Fitting a minibinder to a SET domain protein from Pieris

A site built mostly from loops poses an awkward chemical problem. Nonpolar side chains lie among exposed backbone groups and charges, and a binder must cover the former without stripping the latter of water and leaving them unpaired. Here the site belonged to a SET domain-containing protein from Pieris, and the binder was a 65-residue minibinder with two helices. All structures and outcomes were computed, and none was tested by experiment.

Target sequence: MSQFNLRKKARLSYYEIEEPNIDEYIYCSDCRDYVFEYCSIHGPLLVIPDNKVPAKTNFPSFVPRAALTIPDVFLHLAHSTIPDAGLGVFTTLTLPKNVRFGPYRGNITHTAASNYCWQIYDKNNKPSHMIDASNANKSNWMRYVNCSRHWCEQNLVAFQYRGQIYYRTIKTIPRFTELMVFYGTEFANKLKIDFRRYHKPLLFTGIFVWQ

Starting binder sequence: MRELDDDELFEHVEEDLEYLSRLRRESGGGGSEFFKAIMRVYLQSWKKLLRREDFERLWRRFIEQ

Modelled complex:
């Protein structure tokens, strides 16, 4: 047994001065706290996985693979309610809060500035790499989820868990409602992002237009 | 950001189960078991959020057939 593993685990289990690494924890909205893996009081997040799409297919190329990954009992693609935004993702059934989708699939990159990037942070809360879903044939349906322009539109929060990006529902979402995603305040706080931009309504700007 | 009240939530979940039930009937024998499983899982996801009597009414109506 290596001395590294024993010392590291023993010290962390007995004494912690700093907050836990958010990357290893899940936020429980009912406890209003981070928990390891799942909340023992309120239960795990409900996971709705991607539909499986064969790696190789003679499927017509005009349908991107990302579109085929949508869990189509629960969700569908349609024209976005946001002007000139193209497609959006809509509920087919009413969804409860605390439903998890993901991970967000894409190519790993350090330099891309597309509209389909999510930034991944390391355990020191420093930028590590991005997940870029600009290639619709090497990504999943989550690329079609539009970012909310205003907090009242938001019904999903994006969060990092074990090096990947997931979306979680933050409220009950009625049938036939467009999904709109943004960062959660808890995640943004751990990354020391300036909260003043989140506390003012973003009524008419794309300040947090993610690439 | 307005939350659904209990009656609105019941109506939405009921409508969703009606929709799934219709799809079950339209898909025939093979698809029926798939949609029944989906209905069961979906209704269970609402157990904590629905009033207990509403959950039990929907369960009897849509699952125990």
């Amino acid at each position: 047994m290596s001395q590294f593993n024993l010392r590291k685990k023993a010290r962390l289990s007995y004494y912690e001065i700093e907050e836990p690494n958010i990357d290893e924890y899940i936020y429980c909205s009912d406890c209003r706290d981070y928990v390891f893996e799942y909340c023992s009081i309120h239960g795990p997040l409900l996971v709705i996985p991607d539909n499986k799409v064969p790696a190789k297919t003679n499927f017509p190329s005009f349908v991107p693979r990302a579109a085929l990954t949508i869990p189509d009992v629960f969700l569908h693609l349609a024209h976005s309610t946001i002007p000139d935004a193209g497609l959006g993702v809509f509920t087919t059934l009413t969804l409860p809060k605390n439903v998890r989708f993901g991970p967000y699939r894409g190519n790993i990159t350090h330099t891309a500035a597309s509209n389909y990037c999510w930034q991944i942070y390391d355990k020191n809360n420093k930028p590590s790499h991005m997940i870029d879903a600009s290639n619709a044939n090497k990504s999943n349906w989550m690329r079609y989820v539009n970012c909310s322009r205003h907090w009242c539109e938001q019904n999903l929060v994006a969060f990092q868990y074990r090096g990947q990006i997931y979306y979680r529902t933050i409220k009950t979402i009625p049938r036939f409602t467009e999904l709109m995603v943004f960062y959660g305040t808890e995640f943004a706080n751990k990354l020391k992002i300036d909260f003043r931009r989140y506390h003012k309504p973003l009524l008419f700007t794309g300040i947090f237009v993610w690439q | 950001m307005r939350e659904l009240d209990d009656d609105e939530l019941f109506e939405h979940v009921e409508e969703d189960l009606e929709y799934l039930s219709r799809l079950r009937r339209e898909s025939g024998g093979g698809g029926s078991e798939f949609f029944k499983a989906i209905m069961r899982v979906y209704l269970q996801s609402w157990k904590k959020l629905l009033r207990r009597e509403d959950f039990e009414r929907l369960w009897r109506r849509f699952i125990e057939q």

Initially, binder helix 1 placed D16, Y19 and L20 against target L93, with D16 also hydrogen bonding to target T94 and forming a salt bridge with target R175. From helix 2, Y42 bonded to the target's T94 backbone and S45 rested on its P96. All mutations were made in the binder, each set on the running best.

1. Predicted affinity for the target after H12->M/F34->K improved. In helix 1, H12 had only grazed target T94, P174 and R175, whereas M12 packed against the first two and made a backbone hydrogen bond to R175. Flexible, nonpolar methionine plausibly fitted better, though position 34, without steady contact, changed too. The pose shifted, bringing binder I38 onto target V73 and S45 onto target L46, while D16 stopped packing on target T94. Both mutations were kept.

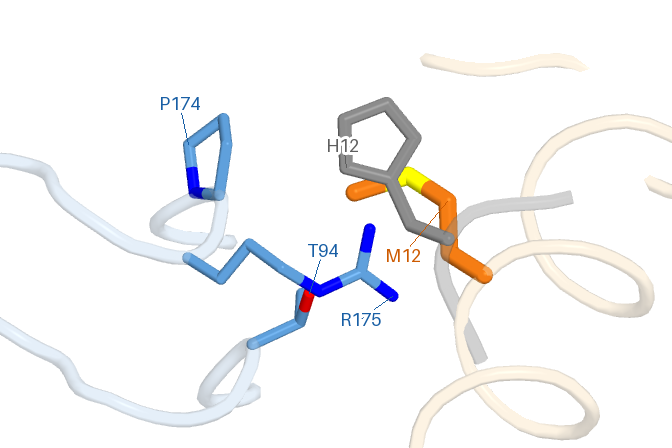
H12->M beside target T94, P174 and R175, with the old side chain gray, the new one orange and target residues blue. In every panel, a dashed line is a polar contact in that particular model; only those that persist from model to model count as bonds in the text.

2. The set L4->P/M12->F/W46->D was predicted to underperform the running best. No reliable pose emerged. W46, in helix 2, had covered target T94, L95, P96 and T172, a largely nonpolar patch that probably suited aspartate poorly, although the other two mutations may have contributed.

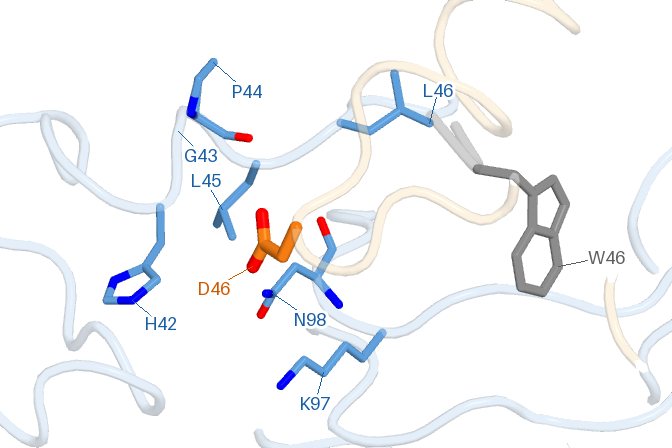
W46->D, laid onto the earlier pose, near target H42 to L46, K97 and N98.

3. In silico, the L9->Q/F35->S/Y42->G variant's affinity declined sharply, and it could not be placed with confidence. L9 and F35 had been marginal contacts, but Y42 had packed against target F74 and L93 and bonded to the T94 backbone. Glycine removed that side chain and tends to weaken helices, making it the likeliest cause.

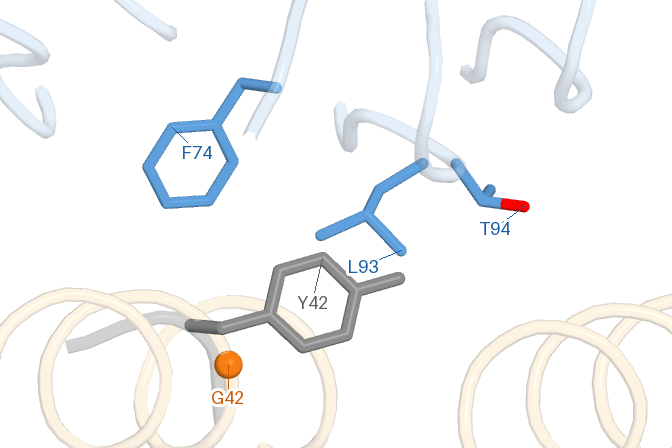
Y42->G with target F74, L93 and T94.

4. In terms of predicted binding, K36->R was neither a gain nor a loss. This helix 2 position made no steady target contact with either residue, and the charge was conserved. The running best stayed as it was.

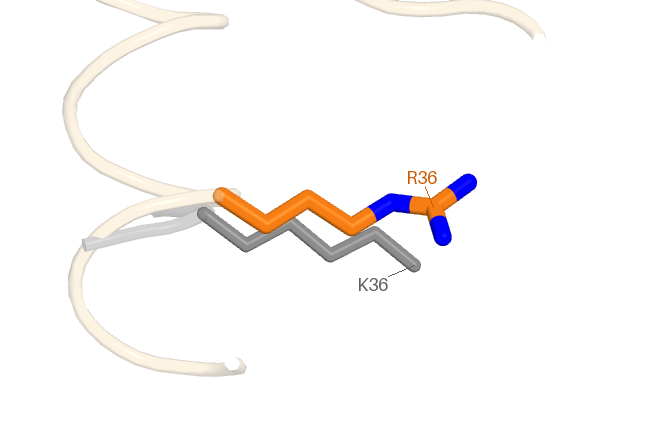
K36->R, with no target residue close enough to be drawn.

5. Modelled affinity after M1->Q improved greatly. At the binder's N-terminus, methionine had lain against target P174; glutamine instead hydrogen bonded to target K171, and binder V41 gained packing on target L46. A polar amide may suit this exposed edge, although these modest contact changes hardly explain so large a gain. Q1 was carried forward.

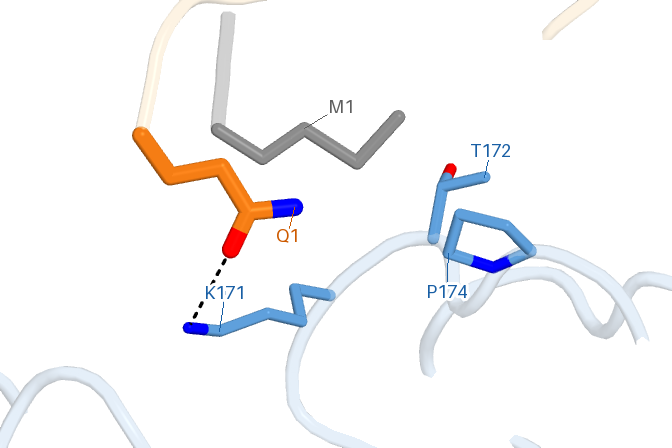
M1->Q with target K171, T172 and P174.

6. The set Q1->R/Y19->L/Y42->W fell far short of the running best in the prediction. Its placement was uncertain. Arginine could have been repelled by target K171, leucine offered target L93 less surface, and tryptophan lacked the hydroxyl with which Y42 probably bonded to the target's T94 backbone. These effects could not be separated.

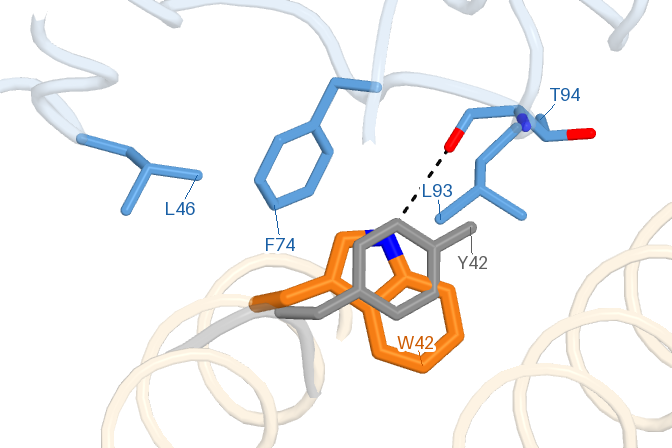
Y42->W among target L46, F74, L93 and T94.

7. The L4->Y/L9->M/D16->Q variant's computed affinity dropped steeply, with no dependable pose. Both leucines had merely brushed target T172, whereas D16 had engaged target L93, T94 and R175. Glutamine is longer than aspartate and cannot form a salt bridge, so suspicion fell mainly on position 16.

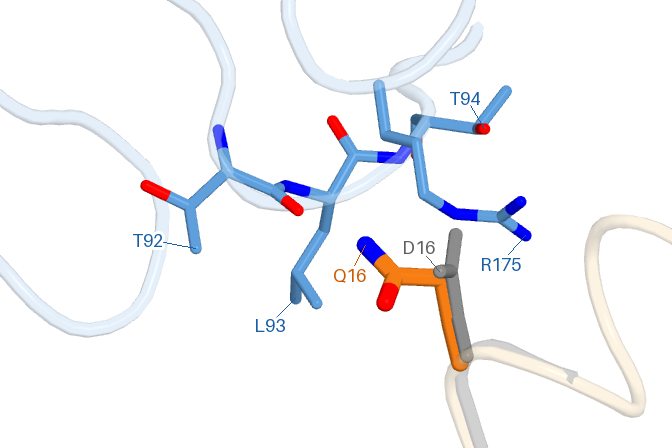
D16->Q, laid onto the earlier pose, with target T92, L93, T94 and R175.

8. For predicted binding, E15->K/Y19->F/V41->A was a large step backward. E15, in helix 1, had formed a salt bridge with target R175, which the like-charged lysine scarcely reached. A41 nearly lost valine's contact with target L46, while F19 still packed on target L93. The charge reversal and the smaller side chain were thus the more plausible causes.

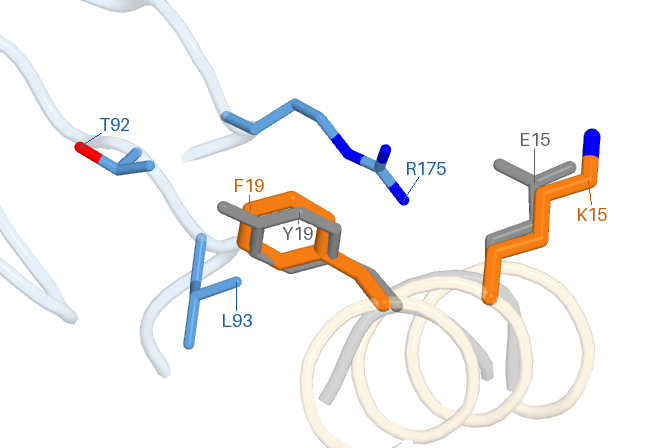
Y19->F and E15->K with target T92, L93 and R175.

9. Expected affinity after I38->E/S45->I/W46->L was much reduced. E38 kept target V73 but lost F74, I45 moved from target L46 to I48 and F74, and leucine at 46 reached only target P96. The pose shifted: binder Y19 exchanged target L93 for F176, M12 lost its bond to target R175, and V41 left target L46. Adding charge and removing an aromatic ring probably both suited this nonpolar surface poorly.

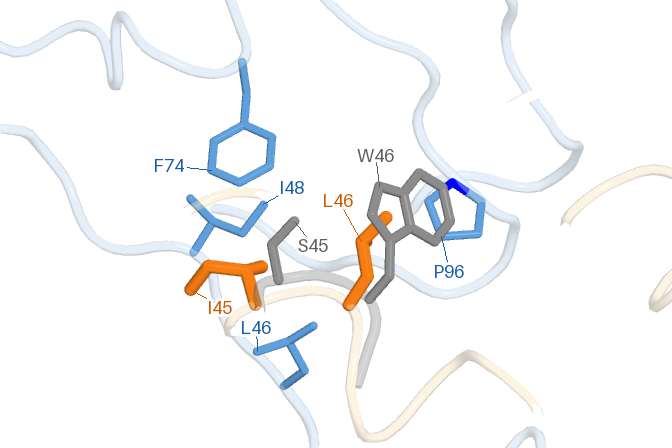
W46->L and S45->I, with the old binder laid onto the new pose, near target L46, I48, F74 and P96.

10. The set D16->N/F35->L/K48->F underperformed the running best in the model. N16 retained target L93 and the T94 backbone bond, but lost the other T94 bond and the R175 salt bridge. Binder M12 and E15 also lost their polar links to that arginine, suggesting that D16's charge helped organize the region. However, F48 also largely gave up lysine's contact with target H42; position 35 remained marginal.

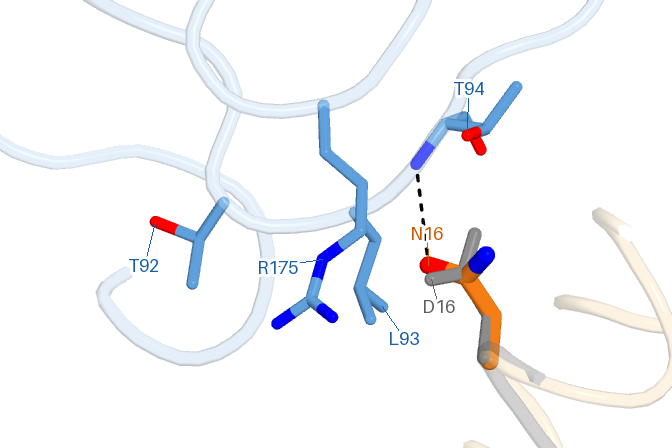
D16->N with target T92, L93, T94 and R175.

11. In silico, the D16->Y/L49->R variant's affinity declined severely, and no convincing pose was found. Tyrosine put a bulky, neutral ring where a small acid had paired with target R175. Arginine brought positive charge to where L49, in helix 2, had packed against target P96 and K97. Either could have disrupted the fit.

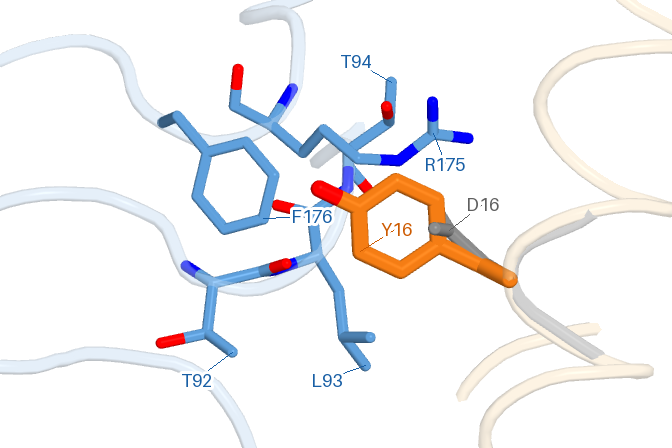
D16->Y, laid onto the earlier pose, with target T92 to T94, R175 and F176.

12. In terms of modelled binding, E15->W/I38->Y/S45->I was a major setback. W15 traded a salt bridge for packing on target R175 and F176, Y38 kept target V73 and F74, and I45 covered target L46, F74 and P96. The shifted pose added contacts, including a salt bridge from binder K34 to target D72. Yet binder M12 and D16 lost their polar links to target R175, and Y42 its bond to target T94. Extra packing apparently could not replace these interactions.

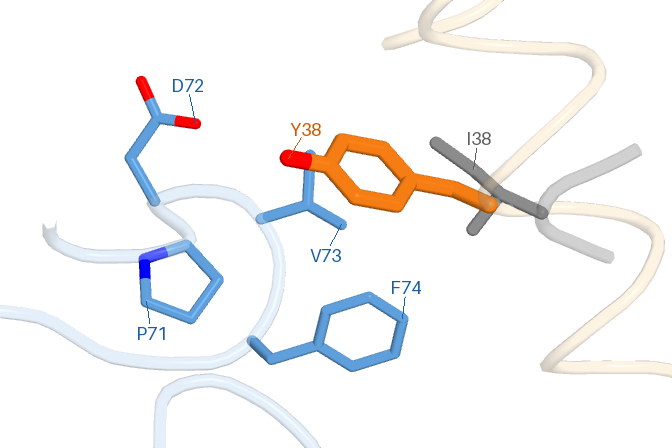
I38->Y with target P71, D72, V73 and F74.

13. Predicted affinity after L20->M/S45->A/L49->F was greatly reduced. M20 kept target L93 and added V73, F49 retained target P96 and K97, and binder K48 gained a salt bridge with target D30. The evident loss was at position 45, where alanine only skimmed target L46 and P96. The contacts did not account for so large a decline.

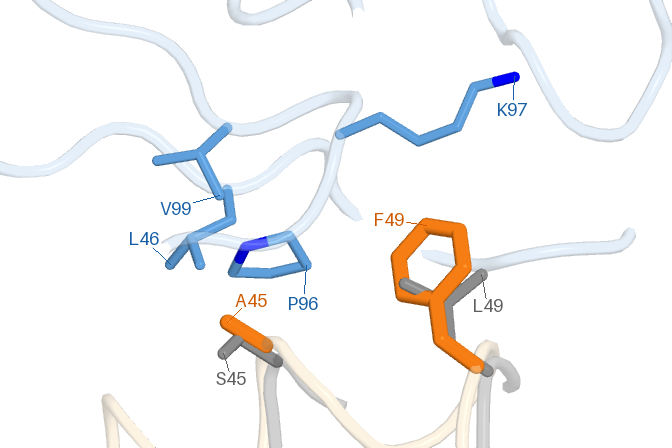
L49->F and S45->A with target L46, P96, K97 and V99.

14. The set E26->R/A37->R/W46->F was predicted to outperform the running best. Positions 26 and 37 had no steady target contact before or after. F46 kept target T94, L95 and P96 but released T172, while binder L4, E15 and F35 gained packing on target P174, R175 and V73, respectively. The smaller ring may have allowed closer seating, though the arginines could have acted indirectly. All three mutations were kept.

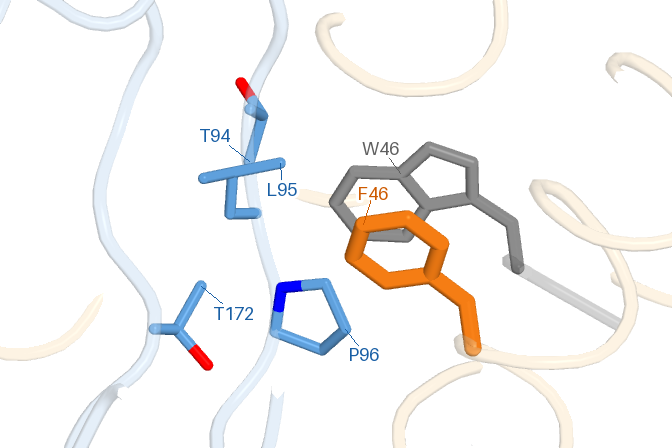
W46->F with target T94, L95, P96 and T172.

15. The M12->Q/F46->W variant's computed affinity declined relative to the running best. Q12 kept the backbone bond to target R175 and added one to target T94, but left P174. W46 regained target T172, while binder E15 and Y42 lost packing on target R175 and L93, respectively. This was consistent with a preference for methionine at 12, phenylalanine at 46, or both.

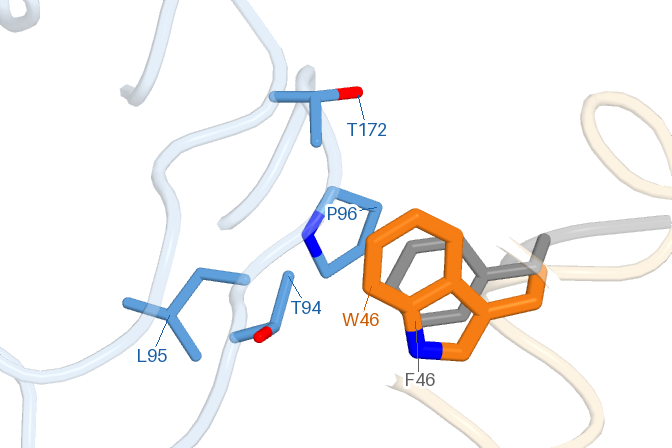
F46->W with target T94, L95, P96 and T172.

16. For predicted binding, D16->E was a large step backward. No trustworthy pose remained. This lone mutation kept the charge and added just one methylene, implying that aspartate's short reach was needed to meet the target's T94 backbone and R175 together.

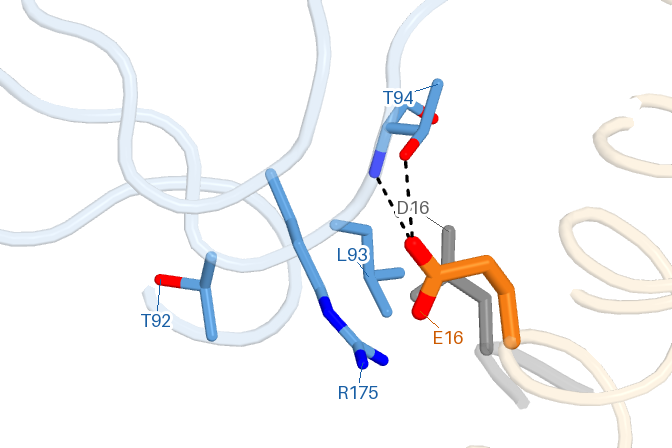
D16->E with target T92, L93, T94 and R175.

17. Modelled affinity after L4->Y/L20->F/S45->D fell sharply, and the pose was unresolved. The original residues had packed on target P174, L93 and L46, respectively. The larger rings may have crowded the interface, and aspartate may have been costly to bury against leucine.

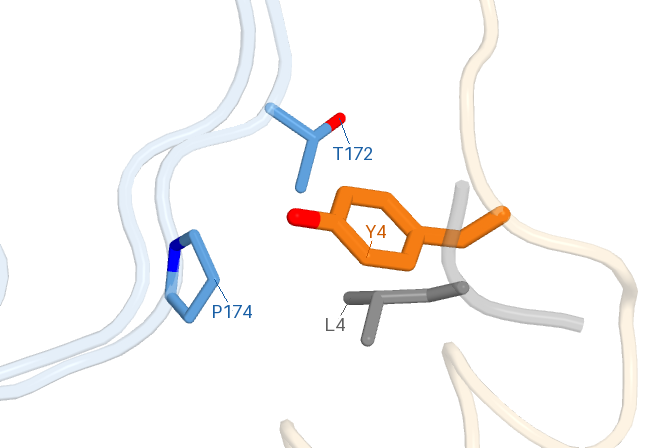
L4->Y with target T172 and P174.

The best design overall was variant 14, carrying M1->Q/H12->M/E26->R/F34->K/A37->R/W46->F. It had a confidently modelled interface and was predicted to bind far better than the starting design.

Final binder sequence: QRELDDDELFEMVEEDLEYLSRLRRRSGGGGSEKFKRIMRVYLQSFKKLLRREDFERLWRRFIEQ

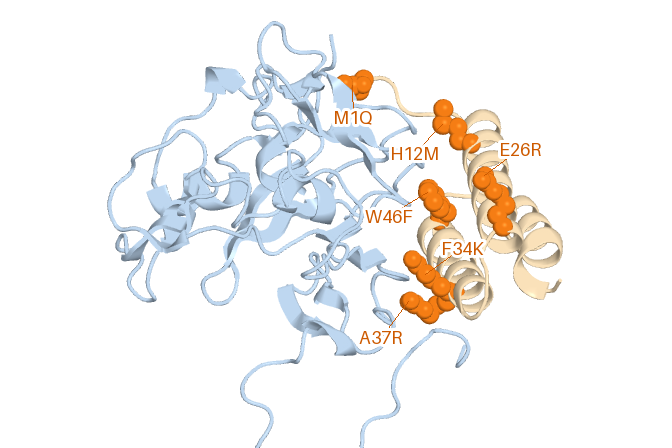
The final complex, with the target pale blue, the binder pale orange and side chains that differ from the start as orange spheres.

The predictions favored a binder that paired target T94 and R175 with polar partners and covered the surrounding nonpolar surface. Position 16 called for aspartate, supported by an acid at 15 and methionine at 12 around target R175, and by tyrosine at 42 bonding to the target's T94 backbone. Glutamine was preferred to methionine at position 1, although its final partner was the backbone of target C152 rather than K171.

The favored packing placed binder Y19 and L20 on target L93, F35 and I38 on target V73 and F74, V41 and the small S45 on target L46, F46 and L49 around target P96, and L4 on target P174. Most of these preferences were inferred from combined mutations and remained tentative. The predictions argued against lengthening or neutralizing D16, placing positive charge opposite target R175, introducing acids at binder positions 38, 45 or 46, and gaining bulk at the expense of the central polar bonds.